# Designing a minibinder for a PPOX class probable F420-dependent enzyme

The target is a PPOX class probable F420-dependent enzyme from Actinomycetes.

Target sequence: MARQSTWTPPLSHPPAVLPPEVSEWLDANACVTLATLEPDGRPQLSVLWAKQENNTIMMATVAGRRKHRNLLRDPRATVLITPPGSGDHYVEVRGVVDIVLDGGRELIDELHERQRGKRPYPWDGEDDVRLVLKLVPDRVLVFHG

Starting binder: MSPEDEEREAARELIRELLERLAAAVFNGSNRATIHALAKAIQGIAERYGLEDDDDDIDDRRSS

Predicted complex (target, then binder):
């Protein structure tokens, strides 16, 4: 494969379209893996819930977490999404994250309720601030078995 | 520390280890079945122990 040290995203690419089934997969299991970039360029991975809205992947995180700090420095990210059930099928969504300061509490409560049947999300501390991460896709890779 | 707390903490450490393996697998271009299996294992453990939104600000990952 080509060298990675000089890679830049194509500037003229239109936003990529998320496959229609991604929303169905996230409705069945909202848990995804998010990869952000560490200062040295290595990926840092974490799990969180996600949903699709208006061709973006919407996630909620707490201000100050490592993924938030990484995204402030470099907004490029990748989300790995698997379908429910068995097999080796998965989707990799690459894109740029827009960090939105409003709406994170409502989003984490919604995602928690979808997965656990009740709200509010019970594990935030009193001083935690919830942010919205909106991943705007610029490339979608679908891997079939 | 209660047995439930110990079990959840062990699950947290396992998820961290599996995430490091997944990062390496993606970086190294491992086969799709390996990537899918790691992702599914992480999801299952996270769902079982309520760790889908755990704090990711952890010092020192394993050095190579």
């Amino acid at each position: 494969m080509a060298r990675q040290s000089t890679w830049t995203p194509p500037l003229s690419h239109p936003p990529a379209v998320l496959p229609p089934e991604v929303s169905e997969w996230l409705d069945a299991n909202a848990c995804v893996t998010l990869a952000t970039l560490e200062p040295d360029g290595r990926p840092q991975l974490s799990v969180l819930w996600a949903k699709q809205e208006n061709n973006t992947i919407m996630m909620a995180t707490v201000a100050g977490r490592r993924k938030h700090r990484n995204l402030l420095r470099d907004p490029r990210a990748t989300v790995l999404i698997t379908p429910p059930g068995s097999g080796d099928h998965y989707v990799e969504v690459r894109g740029v994250v827009d960090i939105v300061l409003d709406g994170g509490r409502e989003l984490i409560d919604e995602l928690h309720e979808r997965q656990r049947g009740k709200r509010p999300y019970p594990w935030d501390g009193e001083d935690d601030v919830r942010l919205v991460l909106k991943l705007v896709p610029d490339r979608v890779l679908v891997f079939h078995g | 520390m209660s047995p439930e707390d110990e079990e959840r903490e062990a699950a947290r450490e396992l998820i961290r280890e599996l995430l490091e393996r997944l990062a390496a697998a993606v970086f190294n271009g491992s086969n799709r079945a390996t990537i899918h299996a790691l992702a599914k294992a992480i999801q299952g453990i996270a769902e079982r122990y309520g760790l889908e939104d755990d704090d990711d600000d952890i010092d020192d990952r394993r050095s190579s």

All structures here are computed, and each outcome reflects a predicted interface rather than a measured affinity.

## p.His36Asn + p.Glu52Arg + p.Asp53Leu

This mutant ranks far worse than the starting design, which remains the current lead. Originally, binder His36 rests against target Thr82, Asp88 and Tyr90, while the binder's Glu52 and Asp53 form salt bridges with target arginines. Removing both acids and adding a positive charge plausibly spoils that pairing, but the mutant cannot be placed reliably, so its contacts are unknown.

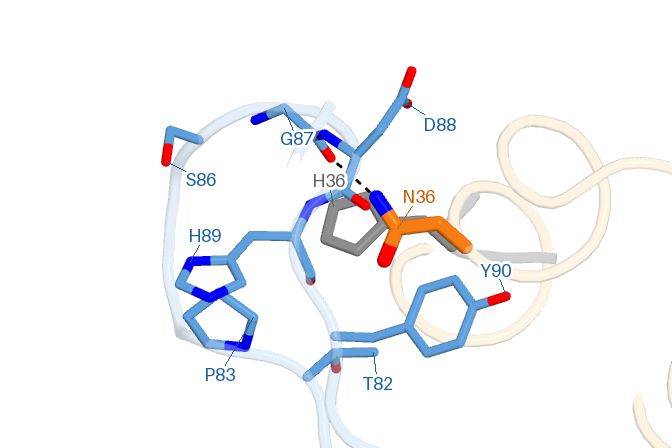
p.His36Asn near target Thr82, Asp88 and Tyr90, with the old side chain in gray, the new one in orange and target residues in blue. Only one of the repeated predictions is pictured each time, with dashes for its possible hydrogen bonds; some don't hold up in repeat predictions, and the text doesn't count them.

## p.Ala46Leu + p.Glu47Val

Predicted affinity decreases sharply. In the binder's second helix, Leu46 reaches target Cys31 and Val47, but the valine replacing Glu47 gives up hydrogen bonds to target Asn29 and Arg116. The extra nonpolar contact may not repay those losses, and the pair is dropped.

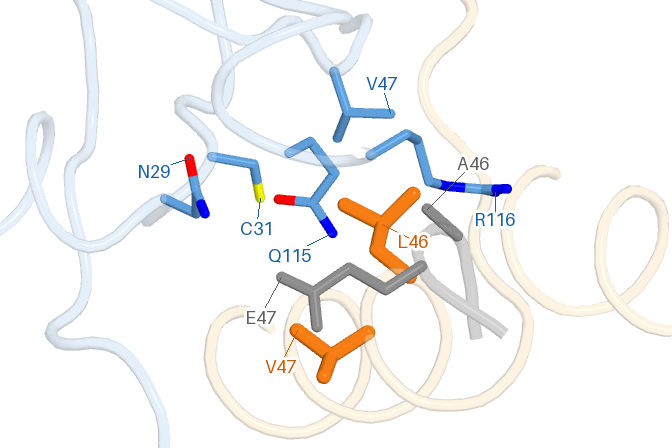
p.Ala46Leu + p.Glu47Val beside target Asn29, Cys31, Val47 and Arg116.

## p.Leu22Gln + p.Glu47Lys + p.Asp57Ser

The result is a large predicted loss. Binder Lys47 preserves the glutamate's hydrogen bonds, so the trouble may lie elsewhere. Gln22 puts a polar group against target Leu45 and loses touch with Leu80, while binder Ser57 cannot make the aspartate's salt bridges to target Arg66 and Arg69.

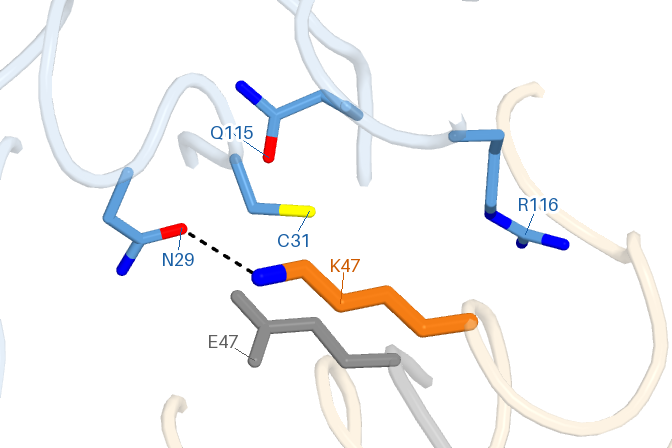
p.Glu47Lys with target Asn29, Cys31 and Arg116.

## p.Phe27Trp + p.Gly50Ala + p.Asp55Ser

This combination ranks better and becomes the current lead. Phe27, in the binder's first helix, had no lasting contact, whereas the larger tryptophan lies against target Gly41, Arg42 and Pro43. In the binder's loop, Ala50 meets target Gln115 and Arg116, hydrogen-bonding to the latter through its backbone. Binder Ser55, like the aspartate, only grazes target Arg65. The added contact surface probably helps, though the pose also shifts and no replacement can take sole credit.

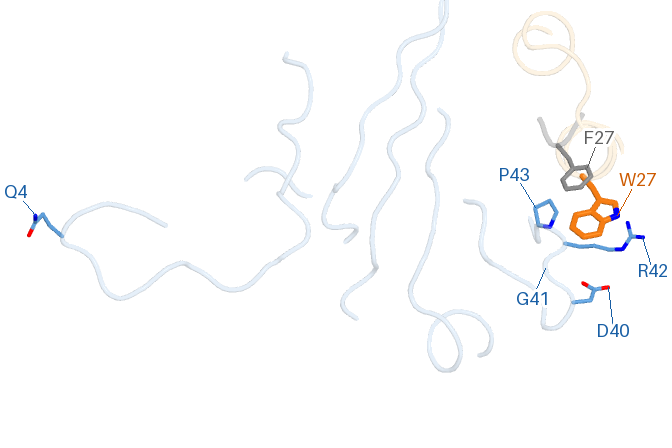
p.Phe27Trp beside target Gly41, Arg42 and Pro43.

## p.Leu22Met + p.Leu51Phe + p.Arg62Asp

Against the new lead, predicted affinity falls steeply. Binder Met22 keeps target Leu45 and adds Thr33, and position 62 stays disengaged. Binder Phe51, however, loses the backbone hydrogen bond that leucine made to target Trp49, suggesting that the bulky ring unsettles the loop.

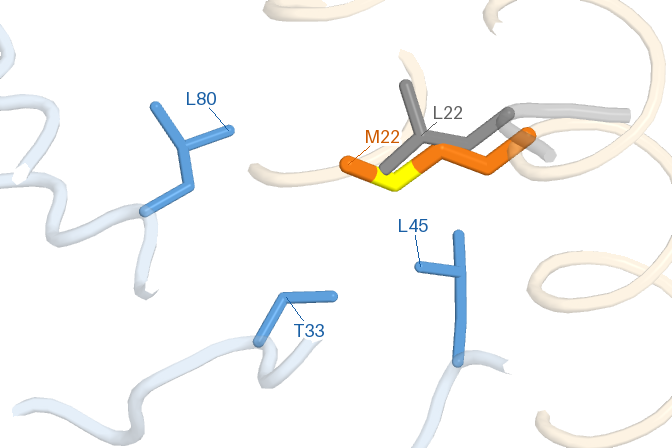
p.Leu22Met among target Thr33, Leu45 and Leu80.

## p.Ala24Glu + p.Val26Leu

Here there is a predicted gain, and both replacements join the current lead. Binder Val26 touched target Pro43, and the longer leucine reaches Leu45 as well. Binder position 24 has no steady partner before or after, so fuller coverage of this hydrophobic patch is the likelier explanation.

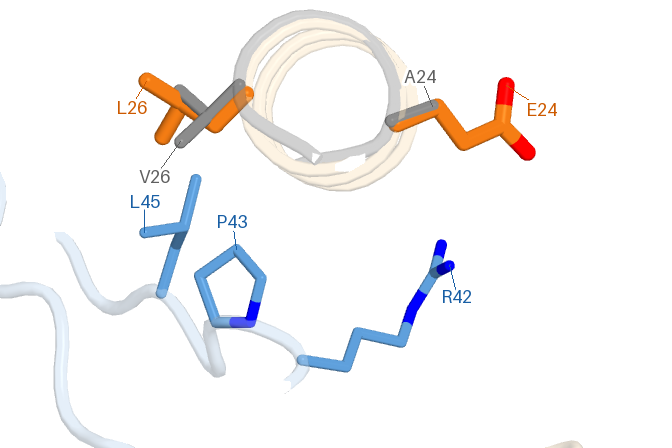
p.Val26Leu + p.Ala24Glu near target Arg42, Pro43 and Leu45.

## p.Leu26Lys + p.Asp59Asn + p.Arg62His

The mutant ranks worse. Binder Lys26 leaves target Pro43 and Leu45 for a salt bridge with Glu92, which also brings it near the like-charged Arg94. Binder Asn59 loses the aspartate's salt bridge to target Arg66, and position 62 remains out of contact. The new ion pair seems poor compensation for what is surrendered.

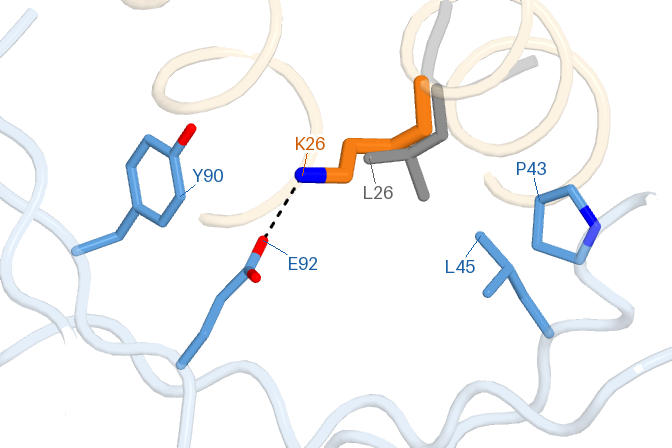
p.Leu26Lys with target Pro43, Leu45 and Glu92.

## p.Arg8Trp + p.Ile35Glu + p.Gln43Lys

A large predicted loss follows. Binder Ile35 lay against target Tyr90, but glutamate abandons that ring and sits near target Glu92, where repulsion is likely. Binder Lys43 still hydrogen-bonds to target Thr82 but trades Cys31 for Asn29. Binder Trp8 loses the arginine's contact with target Arg116.

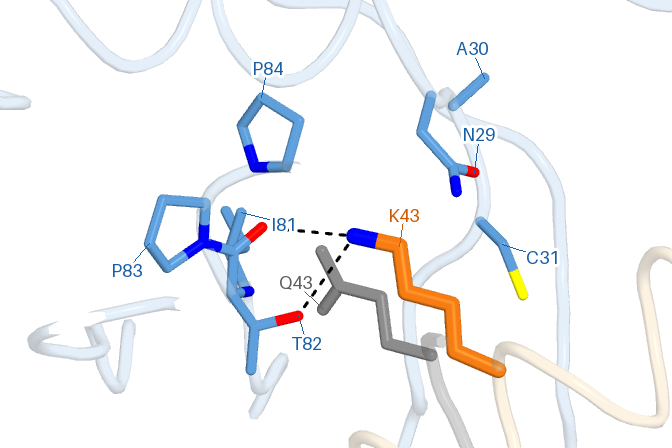
p.Gln43Lys near target Asn29, Cys31 and Thr82.

## p.Arg8Tyr + p.Ala23Trp + p.Ile42Leu

These replacements rank far worse, and no dependable pose emerges. In the current lead, binder Arg8, Ala23 and Ile42 touch target Arg116, Leu45 and Val47, respectively. Tryptophan may be too large for the space alanine occupies, but that remains a guess.

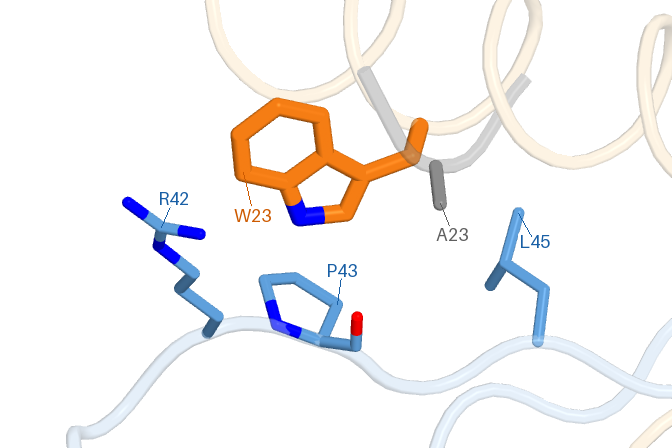
p.Ala23Trp beside target Pro43 and Leu45.

## p.His36Ile + p.Gln43Asn + p.Asp53Pro

Predicted affinity decreases as the pose shifts. Binder Ile36 keeps target Tyr90 but loses Asp88 and His89, and binder Asn43 still hydrogen-bonds in the Cys31 and Thr82 region of the target. Binder Pro53 touches target Leu48 and Trp49 but loses the backbone pairing with Val47, perhaps because proline has no amide hydrogen to donate.

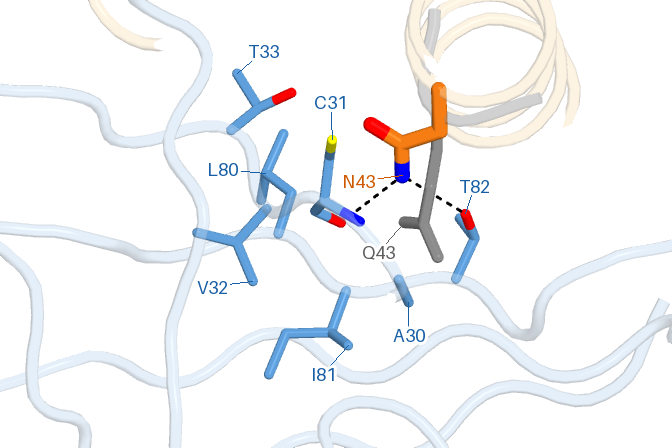
p.Gln43Asn with target Cys31 and Thr82.

## p.Arg8Asn + p.Glu52Asp + p.Asp57Glu

This set also ranks worse. The shorter binder Asp52 retains target Trp49 and Tyr121 but no longer reaches Leu48. Binder Asn8 lets go of target Arg116, and binder Glu57 loses a marginal contact with target Arg66. Lost packing may outweigh any relief from separating the arginines.

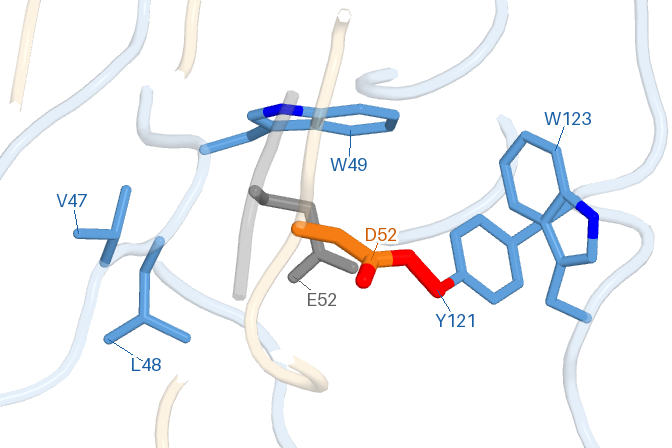
p.Glu52Asp near target Leu48, Trp49 and Tyr121.

## p.Ala39Leu + p.Gln43Asn

The ranking is essentially unchanged, so the current lead stays. Binder Leu39 settles against target Leu80, Thr82 and Tyr90, a surface alanine scarcely reached. Binder Asn43 keeps a hydrogen bond to target Thr82 but loses the glutamine's packing and its bond to the target backbone. The two effects may cancel.

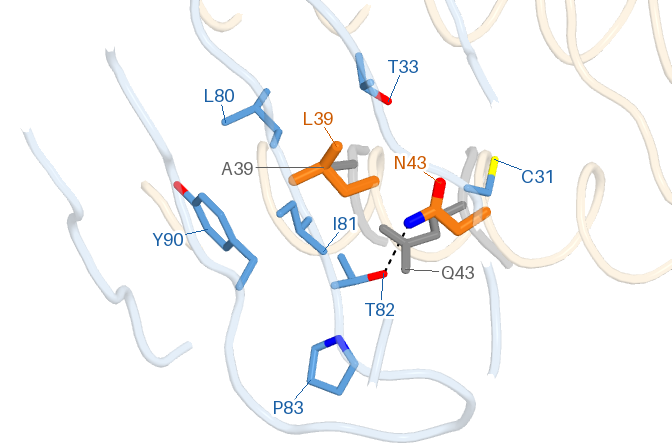
p.Gln43Asn + p.Ala39Leu among target Cys31, Leu80, Thr82 and Tyr90.

## p.Leu22Met + p.Glu47Ser + p.Arg61Gln

The outcome is a predicted loss. Binder Met22 adds target Thr33 and Leu80 to its contact with Leu45, while binder positions 47 and 61 have little or no contact either way. The contacts do not explain this decline.

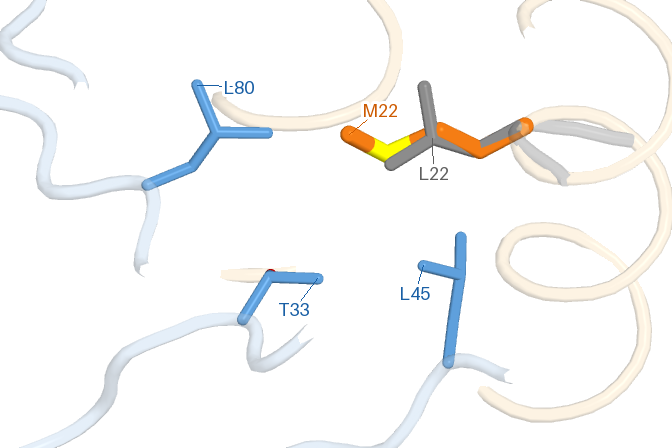
p.Leu22Met beside target Thr33, Leu45 and Leu80.

## p.Glu47Leu + p.Asp53Asn

Predicted affinity drops a long way. Binder Leu47 gains contact with target Asn29, and binder Asn53 exchanges its backbone pairing with target Val47 for contacts with Trp49, Ile108 and Tyr121. The pose shifts, and binder Leu51 loses its backbone bond to target Trp49. The loop's backbone bonds may be worth more than these new contacts.

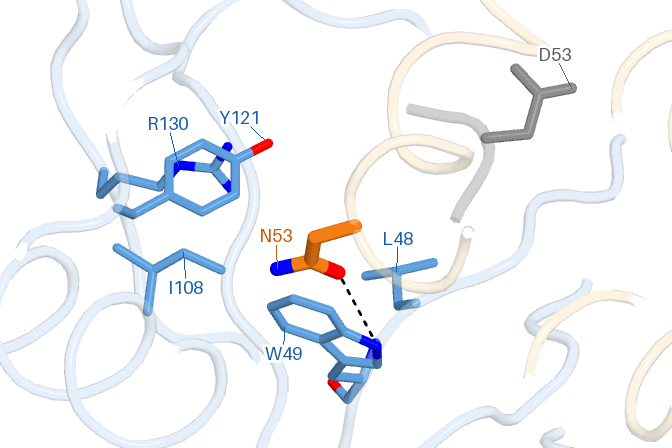
p.Asp53Asn near target Trp49, Ile108 and Tyr121, with the old binder laid onto the new pose.

## p.Ala39Leu + p.Glu52Gln + p.Asp53Val

This mutant ranks better, and all three replacements enter the current lead. Binder Leu39, now with Gln43 retained, covers target Leu80, Ile81, Thr82 and Tyr90. Binder Gln52 gives up target Tyr121 but hydrogen-bonds to the Trp49 backbone. Binder Val53 preserves the backbone pairing with target Val47, in keeping with valine's liking for extended conformations. Fuller packing and a well-anchored loop plausibly work together, although the pose shifts too.

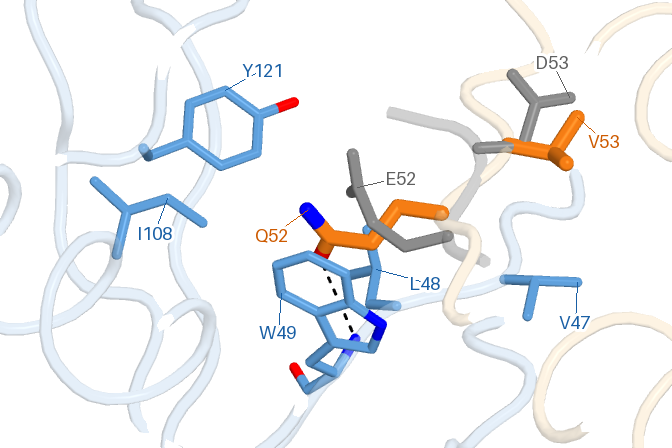
p.Glu52Gln + p.Asp53Val along target Val47, Leu48 and Trp49.

## p.Arg32Trp + p.Leu39Tyr + p.Val53Ile

Predicted affinity decreases greatly, and the lead is kept. Binder Trp32 retains target Tyr90 but loses Phe143, while binder Ile53 maintains its backbone pairing. Binder Tyr39 hydrogen-bonds to the backbone of target Leu80 and Thr82 but loses Ile81 and Tyr90. The pose shifts, costing binder Ile35 its contact and His36 its hydrogen bonds, so the larger rings may be displacing the helix.

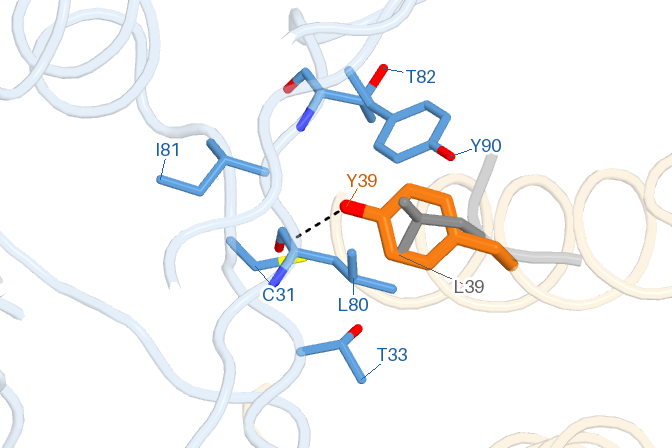
p.Leu39Tyr among target Thr33, Leu80, Thr82 and Tyr90.

## The final design and what the target wants

The best design carries p.Ala24Glu + p.Val26Leu + p.Phe27Trp + p.Ala39Leu + p.Gly50Ala + p.Glu52Gln + p.Asp53Val + p.Asp55Ser. It ranks far better than the start, with a confidently predicted interface.

Final binder: MSPEDEEREAARELIRELLERLAEALWNGSNRATIHALLKAIQGIAERYALQVDSDDIDDRRSS

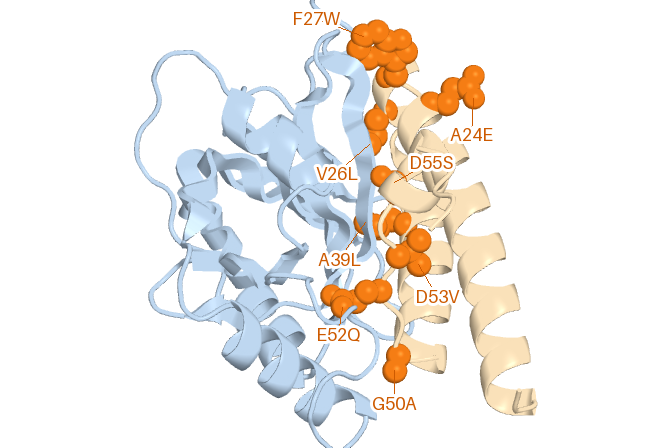
The final complex, with the target in pale blue, the binder in pale orange and side chains that differ from the start as orange spheres.

The predictions favor a hydrophobic face on the binder's first helix: leucines at 19, 22 and 26 and a small Ala23 around target Leu45, with Trp27 covering target Gly41 to Pro43.

On the second helix, they favor binder Arg32, Ile35, His36 and a medium-sized, nonpolar Leu39 around target Tyr90. Binder His36 and Gln43 supply hydrogen bonds to target Thr82, and binder Glu47 bonds to the backbone of target Cys31.

Beyond that helix, the preferred loop has binder Ala50 against target Arg116, and binder Leu51, Gln52 and Val53 hydrogen-bonding along target Val47 to Trp49. An acid at binder position 54 pairs with target Lys67.

Since replacements come in groups, the warnings are tentative. The predictions disfavor charges at binder positions 26 and 35, bulky rings at 23, 32, 39 and 51, and changes that break the loop's backbone bonds. Extra contacts often fail to help when established ones are lost along the way.